A leucine near the N-terminus of the target presents its greasy side chain from a helix, with acidic residues close by on either side. It belongs to the EIIB type-1 domain of the maltose-specific EIICB component of the Bacillus subtilis phosphotransferase system (PTS). The binder is an antibody Fv, made of a heavy and a light variable domain. All structures and binding outcomes described here come from computation, not from measurement.

The target sequence is: DDTAFLYIEALGGKDNITEVTNCATRLRVSVKDETKVEPDSVFRALGAHGVVRNGKAFQVIIGLSVPQMRERVEKILNQ

The starting Fv is: VH: EVTLKESGPALVKPTQTLTLTCTFSGFSLDFGLESLGWIRQPPGKALEWLANIFSDDDKAYNPSLKNRLTISKDTSKNQVVLTMTNMDPVDTATYYCARSLGKLFFVWGQGTMVTVSS VL: DIQMTQSPSSLSASVGDRVTITCLASEDIDYVLAWYQQKPGKAPKLLIYAARRLRSGVPSRFSGSGSGTDYTLTISSLQPEDFATYYCQQAFKSPTTFGGGTKVEIK

The two are predicted to dock like this:
Amino acid sequence: DDTAFLYIEALGGKDNITEVTNCATRLRVSVKDETKVEPDSVFRALGAHGVVRNGKAFQVIIGLSVPQMRERVEKILNQ
Amino acid sequence: EVTLKESGPALVKPTQTLTLTCTFSGFSLDFGLESLGWIRQPPGKALEWLANIFSDDDKAYNPSLKNRLTISKDTSKNQVVLTMTNMDPVDTATYYCARSLGKLFFVWGQGTMVTVSS
Amino acid sequence: DIQMTQSPSSLSASVGDRVTITCLASEDIDYVLAWYQQKPGKAPKLLIYAARRLRSGVPSRFSGSGSGTDYTLTISSLQPEDFATYYCQQAFKSPTTFGGGTKVEIK
Repeated sequence: DDTAFLYIEALGGKDNITEVTNCATRLRVSVKDETKVEPDSVFRALGAHGVVRNGKAFQVIIGLSVPQMRERVEKILNQ
Repeated sequence: EVTLKESGPALVKPTQTLTLTCTFSGFSLDFGLESLGWIRQPPGKALEWLANIFSDDDKAYNPSLKNRLTISKDTSKNQVVLTMTNMDPVDTATYYCARSLGKLFFVWGQGTMVTVSS
Repeated sequence: DIQMTQSPSSLSASVGDRVTITCLASEDIDYVLAWYQQKPGKAPKLLIYAARRLRSGVPSRFSGSGSGTDYTLTISSLQPEDFATYYCQQAFKSPTTFGGGTKVEIK
């Protein structure tokens, strides 16, 4: 399965994501409903180093491969 | 398509070192979030995790076996190698490699049976 | 280490039966639980990750539930291809550990 798809599902699914961008090591995501986002431990089990949460804004700490992950996520979201 | 295949000896004598190679395709271990793990299963028994190697070359070992295990990768060959020293008959098992995210194993090889006996 | 206790160790069932397999963790694993199916002579196949999320291509008769230490795999209507051994796995804390398995046999 596509790794990006698994992260999208953990963020509450395609319809829950309103914005995605990144910084050097973090995928930065805005969601509609923060209660649909899986616990931090699920993201760590999928390979993330951690998650920072602030309301509807989430930062998934991926590491230096995050630009490639963002590109894959955007591809799925635009389908 | 992700594929993985284990190779190595079917028979090993006690005290010898086992070397297993996982040859894979359809994903990368030189960049990204992918990792590769080794899991074994003695006949009729449960699965036991052995080790993982990550794209950033970080490694994790089952602490009950860590002094016996070494994992490495050669991404130019799409191969991961596991060595296990001082083999004993209790180590007789089917050995699997698997593509993972963290330590969740999404695609498994067919496995290779290793028998340890004199 | 986190111990995973699976029950029952085996069961006999008929096609069409509802089957429930349980997995008890020795400490809270916060939904970081997977279920695998294994047929004789074959590698395990991931069915469910994150306790309740079905992997793509897995039939909807499979479902996962639970929280904390108690988790359940349910097969709503057993099919001939579902006779296999099922394993749970926690990936919350290193080392990742598996349950002892539940063998589902034809009655």

Residues are numbered sequentially along each chain, not by an antibody scheme. Binder residues are marked heavy or light, and unmarked residues belong to the target. Each trial is compared with the parent sequence, meaning the best design so far.

Trial 1 combines heavy L33->A, heavy S55->A and light R55->M. Heavy L33, in CDR-H1, rests against Y7, I62 and M69; heavy S55, in CDR-H2, has no lasting contact; and light R55, in CDR-L2, forms a salt bridge with D1. The combination is predicted to boost binding and becomes the parent sequence. Heavy A33 now meets G47, heavy A55 stays clear of the target, and light M55 lies against L6. Heavy E34 also gains a salt bridge with R72. This trial alone cannot assign credit among the changes.

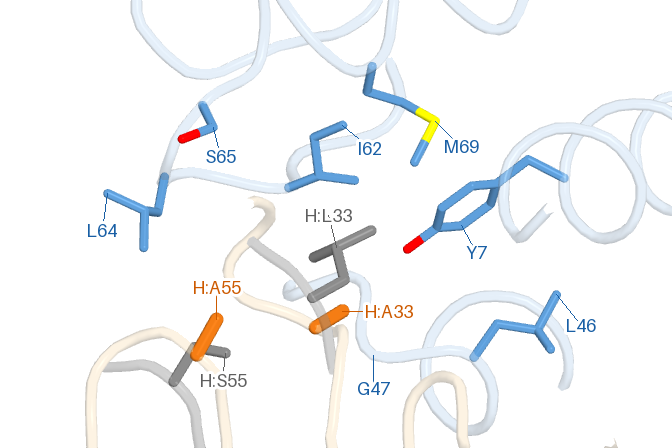
Heavy L33->A and heavy S55->A are shown with Y7, G47, I62 and M69, with old side chains gray, new ones orange and target residues blue. In every panel, a dashed line is a polar contact in that particular model; only those that persist from model to model count as bonds in the text.

Trial 2 makes the change heavy F106->H in CDR-H3, where the phenylalanine touches T3 and L6. Predicted affinity holds steady, and the change is set aside. The histidine keeps the L6 contact and hydrogen-bonds to D2, which suggests that a more polar ring can serve about equally well here.

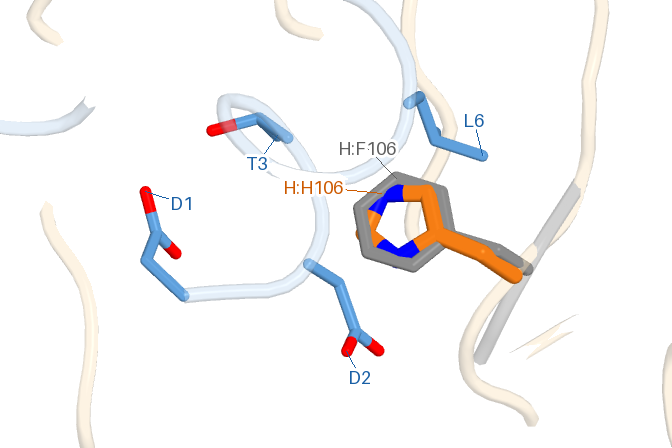
Heavy F106->H is shown beside D2, T3 and L6.

In trial 3, heavy A33->L restores the original leucine in place of the alanine that contacts G47. Predicted affinity rises slightly, and the leucine is carried forward. It reaches Y7 and I62 again, probably covering hydrophobic surface that alanine leaves open. The gain in trial 1 therefore seems to come from elsewhere than this position.

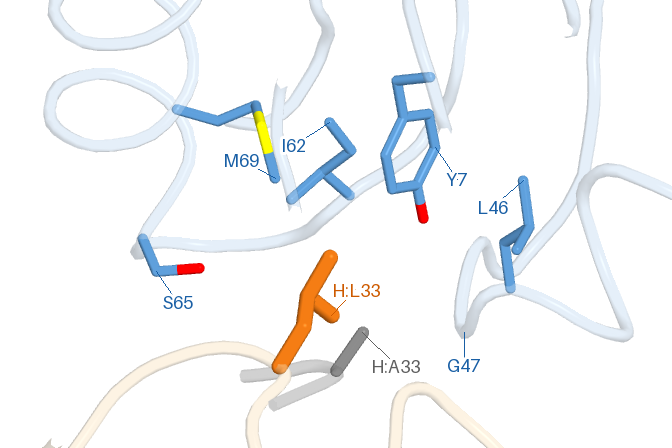
Heavy A33->L is shown with Y7, G47 and I62.

Trial 4 introduces heavy K103->F at a CDR-H3 position that only grazes A45. Predicted binding is essentially unchanged, so the lysine stays. The phenylalanine also just brushes A45, and apparently finds little surface to bury.

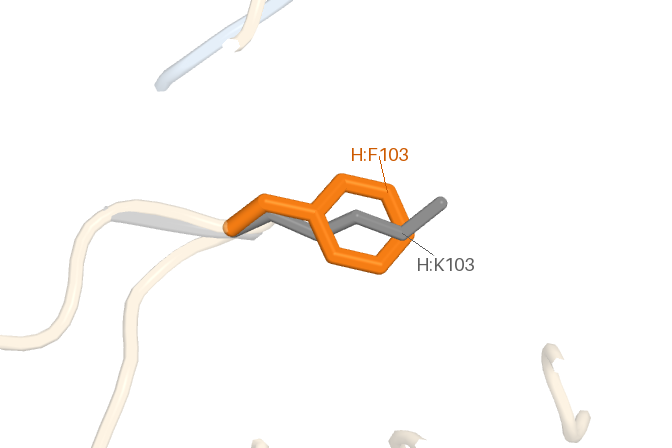
Heavy K103->F is shown, with no target residue near enough to draw.

Trial 5 applies light M55->R, exchanging the methionine on L6 for the starting arginine. Predicted affinity falls sharply, and the methionine is retained. The arginine leaves L6 and hardly reaches D1, while heavy E34 loses its salt bridge with R72 and heavy L101 loses contact with L6. This isolated reversal points to light R55->M as the main source of the gain in trial 1. A long, charged side chain here may unsettle the fit around L6.

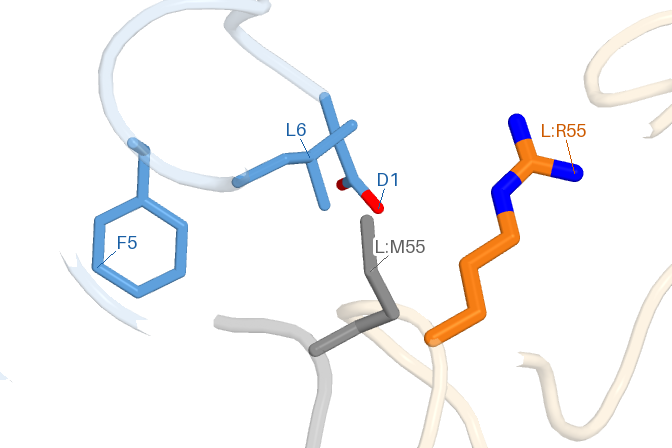
Light M55->R is shown near D1, F5 and L6.

Trial 6 brings together heavy F31->M, heavy L101->W and heavy F106->Y. Heavy F31, in CDR-H1, lies on S65 and Q68. In CDR-H3, heavy L101 sits among T3, L6, Y7 and L46, and heavy F106 touches D2, T3 and L6. The set is predicted to diminish binding greatly and is dropped. No reliable bound arrangement emerges, so new contacts cannot be described. Tryptophan may be too bulky for the leucine's niche, but its effect cannot be separated from the others.

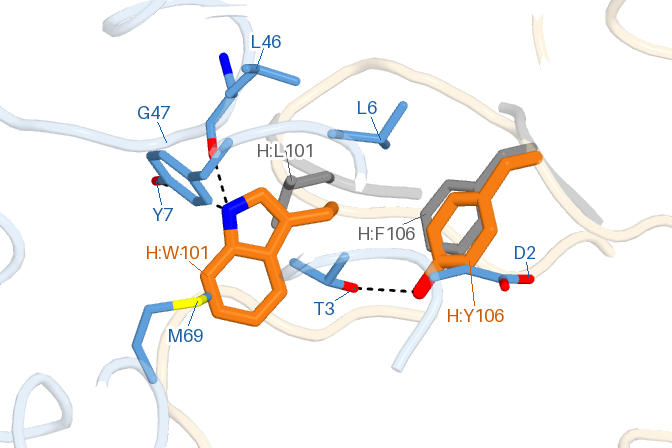
Heavy L101->W and heavy F106->Y are shown with T3, L6, Y7 and L46.

In trial 7, heavy E34->V replaces the CDR-H1 glutamate that pairs with R72. Predicted affinity falls, and the parent sequence stands. Valine makes only glancing contact with T3 and cannot form a salt bridge. Loss of the charge pair is the likely cause, although neighboring contacts shift too.

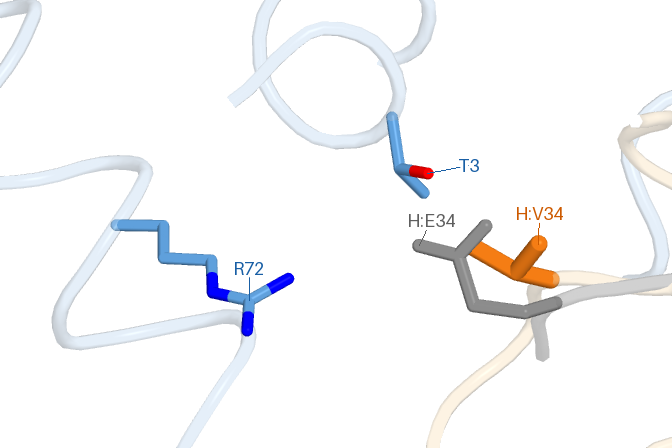
Heavy E34->V is shown with T3 and R72.

Trial 8 tests heavy G32->D in CDR-H1, where the glycine scarcely meets S65. The predicted effect on binding is negligible, and glycine remains. The aspartate hydrogen-bonds to S65 and to the backbone of L64 and S65, while light D30 and light R53 lose packing against P39 and E9. Those losses, or the cost of stripping water from a carboxylate, may cancel the new bonds.

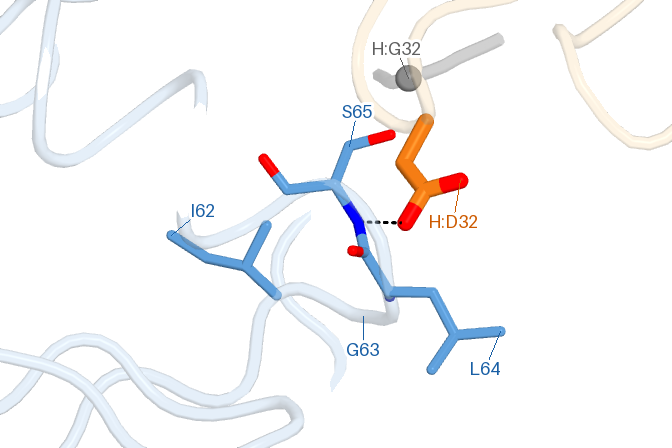
Heavy G32->D is shown next to L64 and S65.

Trial 9 makes the change heavy K103->H, at the lysine that skims A45. Predicted affinity stays level, and the change is not kept. Histidine engages A45 no more than lysine or phenylalanine does, so this position appears to lie at the margin of the interface.

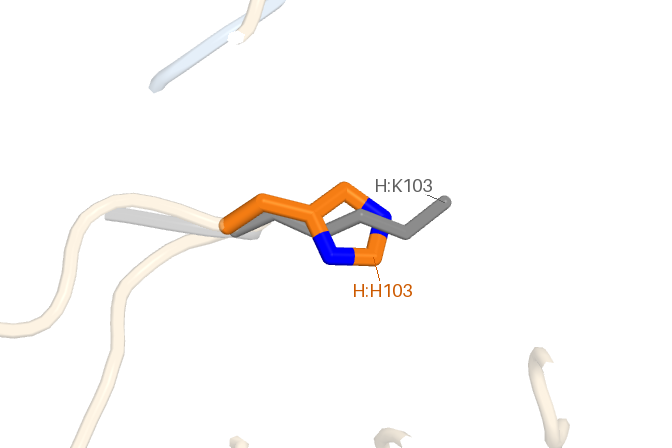
Heavy K103->H is shown, with no target residue within drawing range.

In trial 10, light A91->F alters a CDR-L3 alanine that has only faint contact with A45. The change is predicted to boost binding and enters the parent sequence. The ring settles against A45, and the framework residue light Y49 gains a hydrogen bond to the backbone of A10, although heavy R99 loses a salt bridge with D1. The larger side chain plausibly fills space left between the small alanines of binder and target.

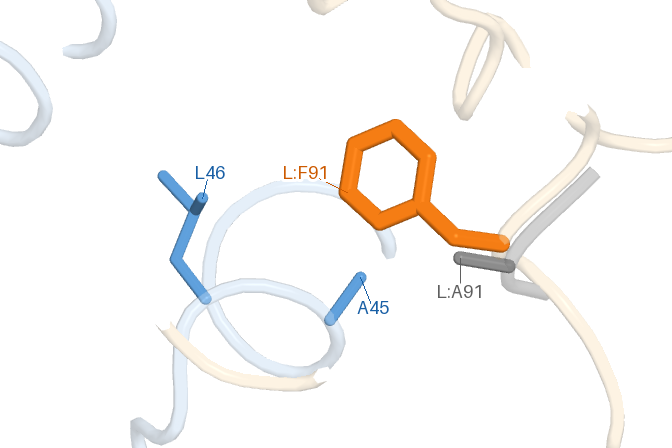
Light A91->F is shown with A45 and L46.

Trial 11 introduces light Y31->K in CDR-L1, where the tyrosine leans on P39. Predicted binding is much the same, so the tyrosine stays. Lysine also lies against P39, presumably through its hydrocarbon stem, which suggests that this contact does not require a ring.

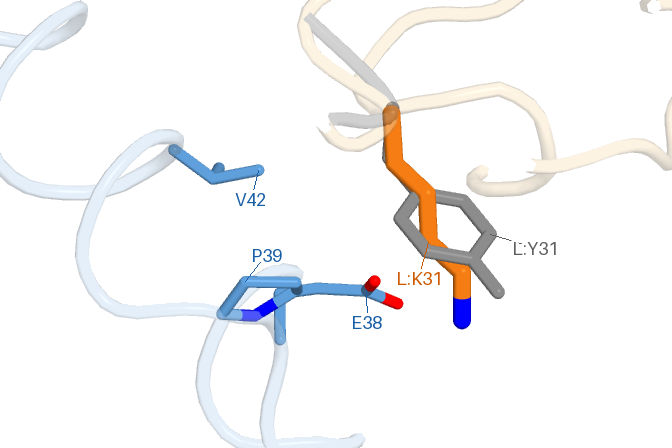
Light Y31->K is shown near E38, P39 and V42.

Trial 12 applies light V32->I to the adjacent residue, which contacts S41 and V42. Predicted affinity falls, and valine is retained. Isoleucine keeps those contacts and adds A45, but light D30 loses its packing with P39 and its backbone hydrogen bond to S41. The extra carbon may push a closely fitted loop out of place.

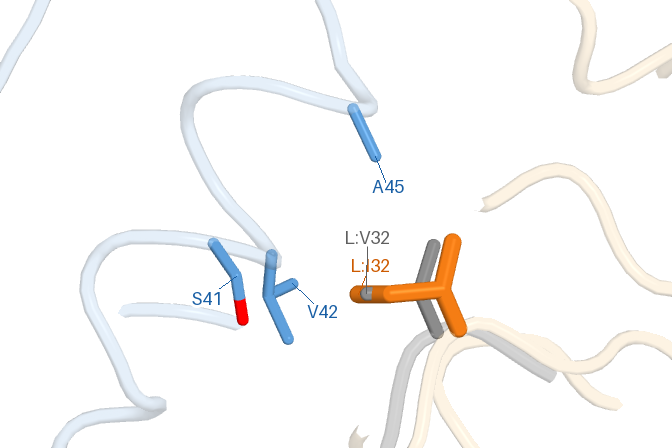
Light V32->I is shown with S41, V42 and A45.

In trial 13, heavy F31->S puts serine in place of the ring lying on S65 and Q68. Predicted affinity hardly moves, and the parent sequence is unchanged. Serine makes only marginal contact with Q68, so the ring's packing against these polar residues probably contributes little.

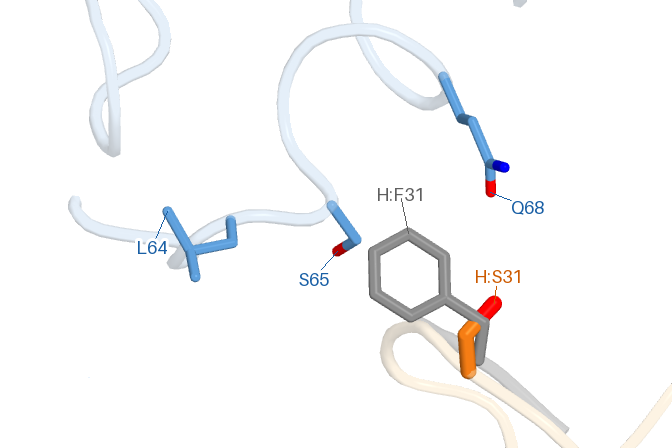
Heavy F31->S is shown with L64, S65 and Q68.

Trial 14 tests light M55->P, at the methionine that contacts L6. The change is predicted to leave binding about as it is, and methionine stays. Proline gives up L6 and only brushes F5. Read alongside trial 5, this suggests that avoiding arginine here matters more than the particular contact methionine makes.

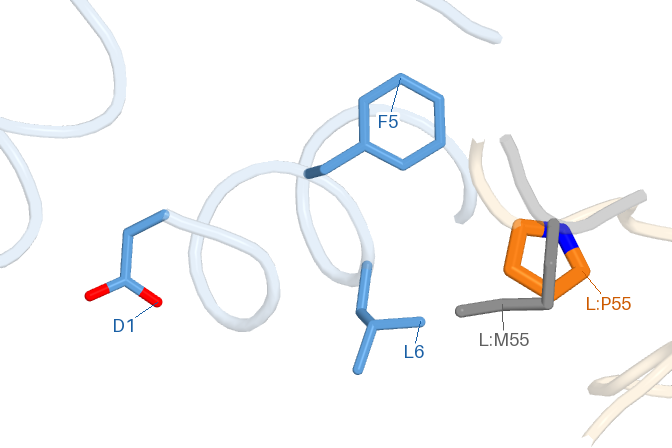
Light M55->P is shown beside D1, F5 and L6.

Trial 15 makes the change light F92->L in CDR-L3, where the phenylalanine rests on S41. There is no clear shift in predicted affinity, and the change is not adopted. Leucine scarcely reaches S41, implying that this is another dispensable contact between a ring and a polar residue.

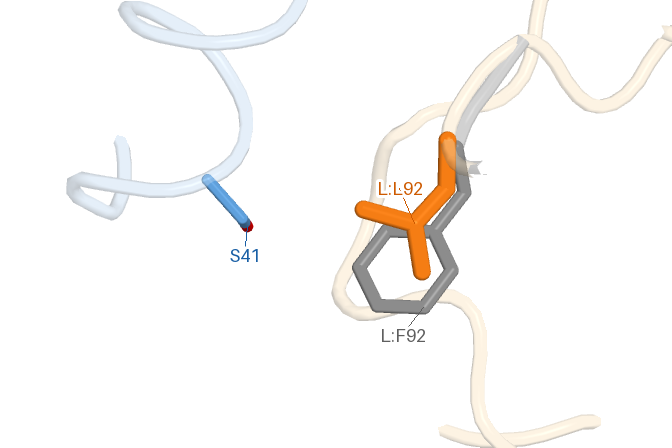
Light F92->L is shown next to S41.

Trial 16 combines heavy G32->D, heavy D58->Q and light M55->R. Heavy G32 grazes S65, heavy D58 in CDR-H2 has no stable contact, and light M55 lies against L6. Together the changes are predicted to diminish binding, and none is kept. Heavy D32 hydrogen-bonds to S65, heavy Q58 remains unengaged, and light R55 forms a salt bridge with D2. Meanwhile light Y49 and light R53 lose packing with E9. Given trials 5 and 8, the arginine is the likeliest cause despite its salt bridge, though heavy D58->Q is not tested alone.

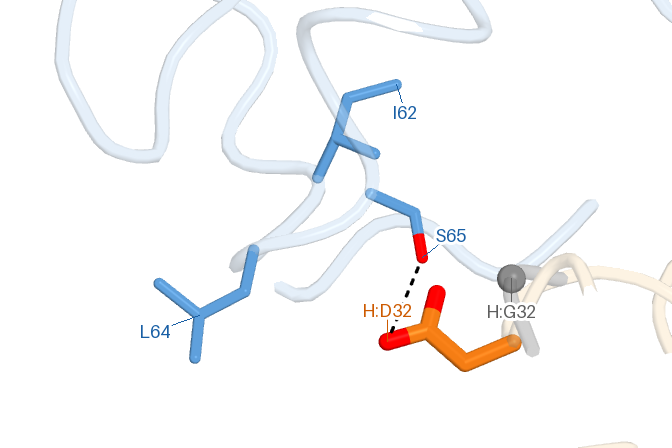
Heavy G32->D is shown with I62, L64 and S65.

In trial 17, heavy L101->K replaces the leucine surrounded by T3, L6, Y7 and L46. Predicted affinity falls, so leucine remains. Lysine still touches L6 and L46 but no longer T3 or Y7. This largely nonpolar niche probably offers a charged group little in return for the water it must shed.

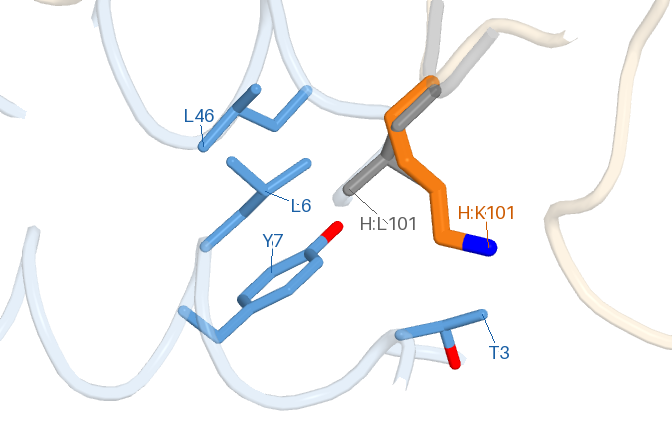
Heavy L101->K is shown among T3, L6, Y7 and L46.

Trial 18 joins heavy E34->Q, heavy L101->D and light M55->V. In the parent sequence these residues respectively pair with R72, fill the niche by Y7 and L46, and touch L6. Predicted affinity falls steeply, and the set is discarded. The Fv cannot be placed on the target with confidence. A charge in the niche and a lost salt bridge would agree with trials 17 and 7, but the individual effects are unresolved.

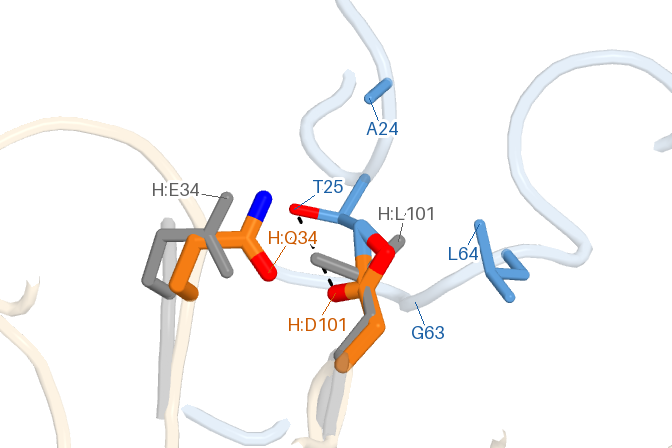
Heavy L101->D and heavy E34->Q are shown with the old binder laid onto the new pose, near A24, T25, G63 and L64.

The best design overall is the one from trial 10: VH: EVTLKESGPALVKPTQTLTLTCTFSGFSLDFGLESLGWIRQPPGKALEWLANIFADDDKAYNPSLKNRLTISKDTSKNQVVLTMTNMDPVDTATYYCARSLGKLFFVWGQGTMVTVSS VL: DIQMTQSPSSLSASVGDRVTITCLASEDIDYVLAWYQQKPGKAPKLLIYAARRLMSGVPSRFSGSGSGTDYTLTISSLQPEDFATYYCQQFFKSPTTFGGGTKVEIK

It differs from the start by heavy S55->A, light R55->M and light A91->F. Its predicted binding is far stronger than that of the starting Fv, and its interface is modelled with confidence.

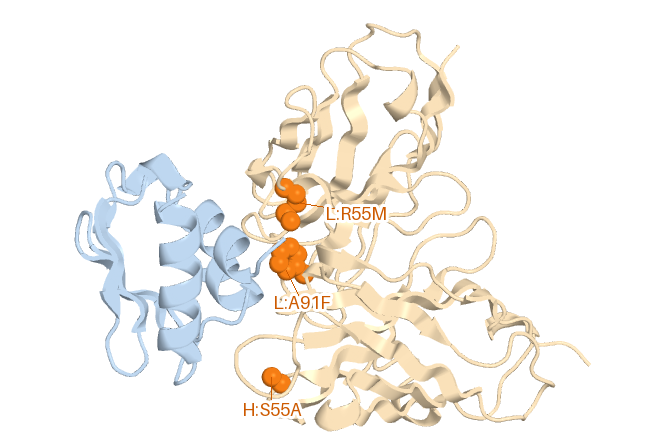
The final complex is shown with the target pale blue, the binder pale orange, and side chains that differ from the start as orange spheres.

Against this target, the predictions favor nonpolar cover over L6, Y7, A45, L46 and I62. Leucine at heavy 101 occupies the middle of that patch, phenylalanine at light 91 covers A45, and leucine at heavy 33 has a slight edge over alanine. Heavy L104, heavy F106 and light Y49 gather around L6, and light 55 does best with an uncharged residue such as methionine or proline. At the rim, the predictions favor glutamate at heavy 34, opposite R72, and the compact valine at light 32. Light D30 bonds to S41 and light R52 and light R53 pair with E38, though no trial changes them.

The changes to avoid are arginine at light 55, a charge at heavy 101, removal of the acid at heavy 34 and added bulk at light 32. The single changes tried at heavy 31, 32, 103 and 106 and at light 31 and 92 make little predicted difference. A new hydrogen bond or salt bridge does not by itself raise predicted affinity; the favored designs cover the hydrophobic patch while leaving the surrounding loops well seated.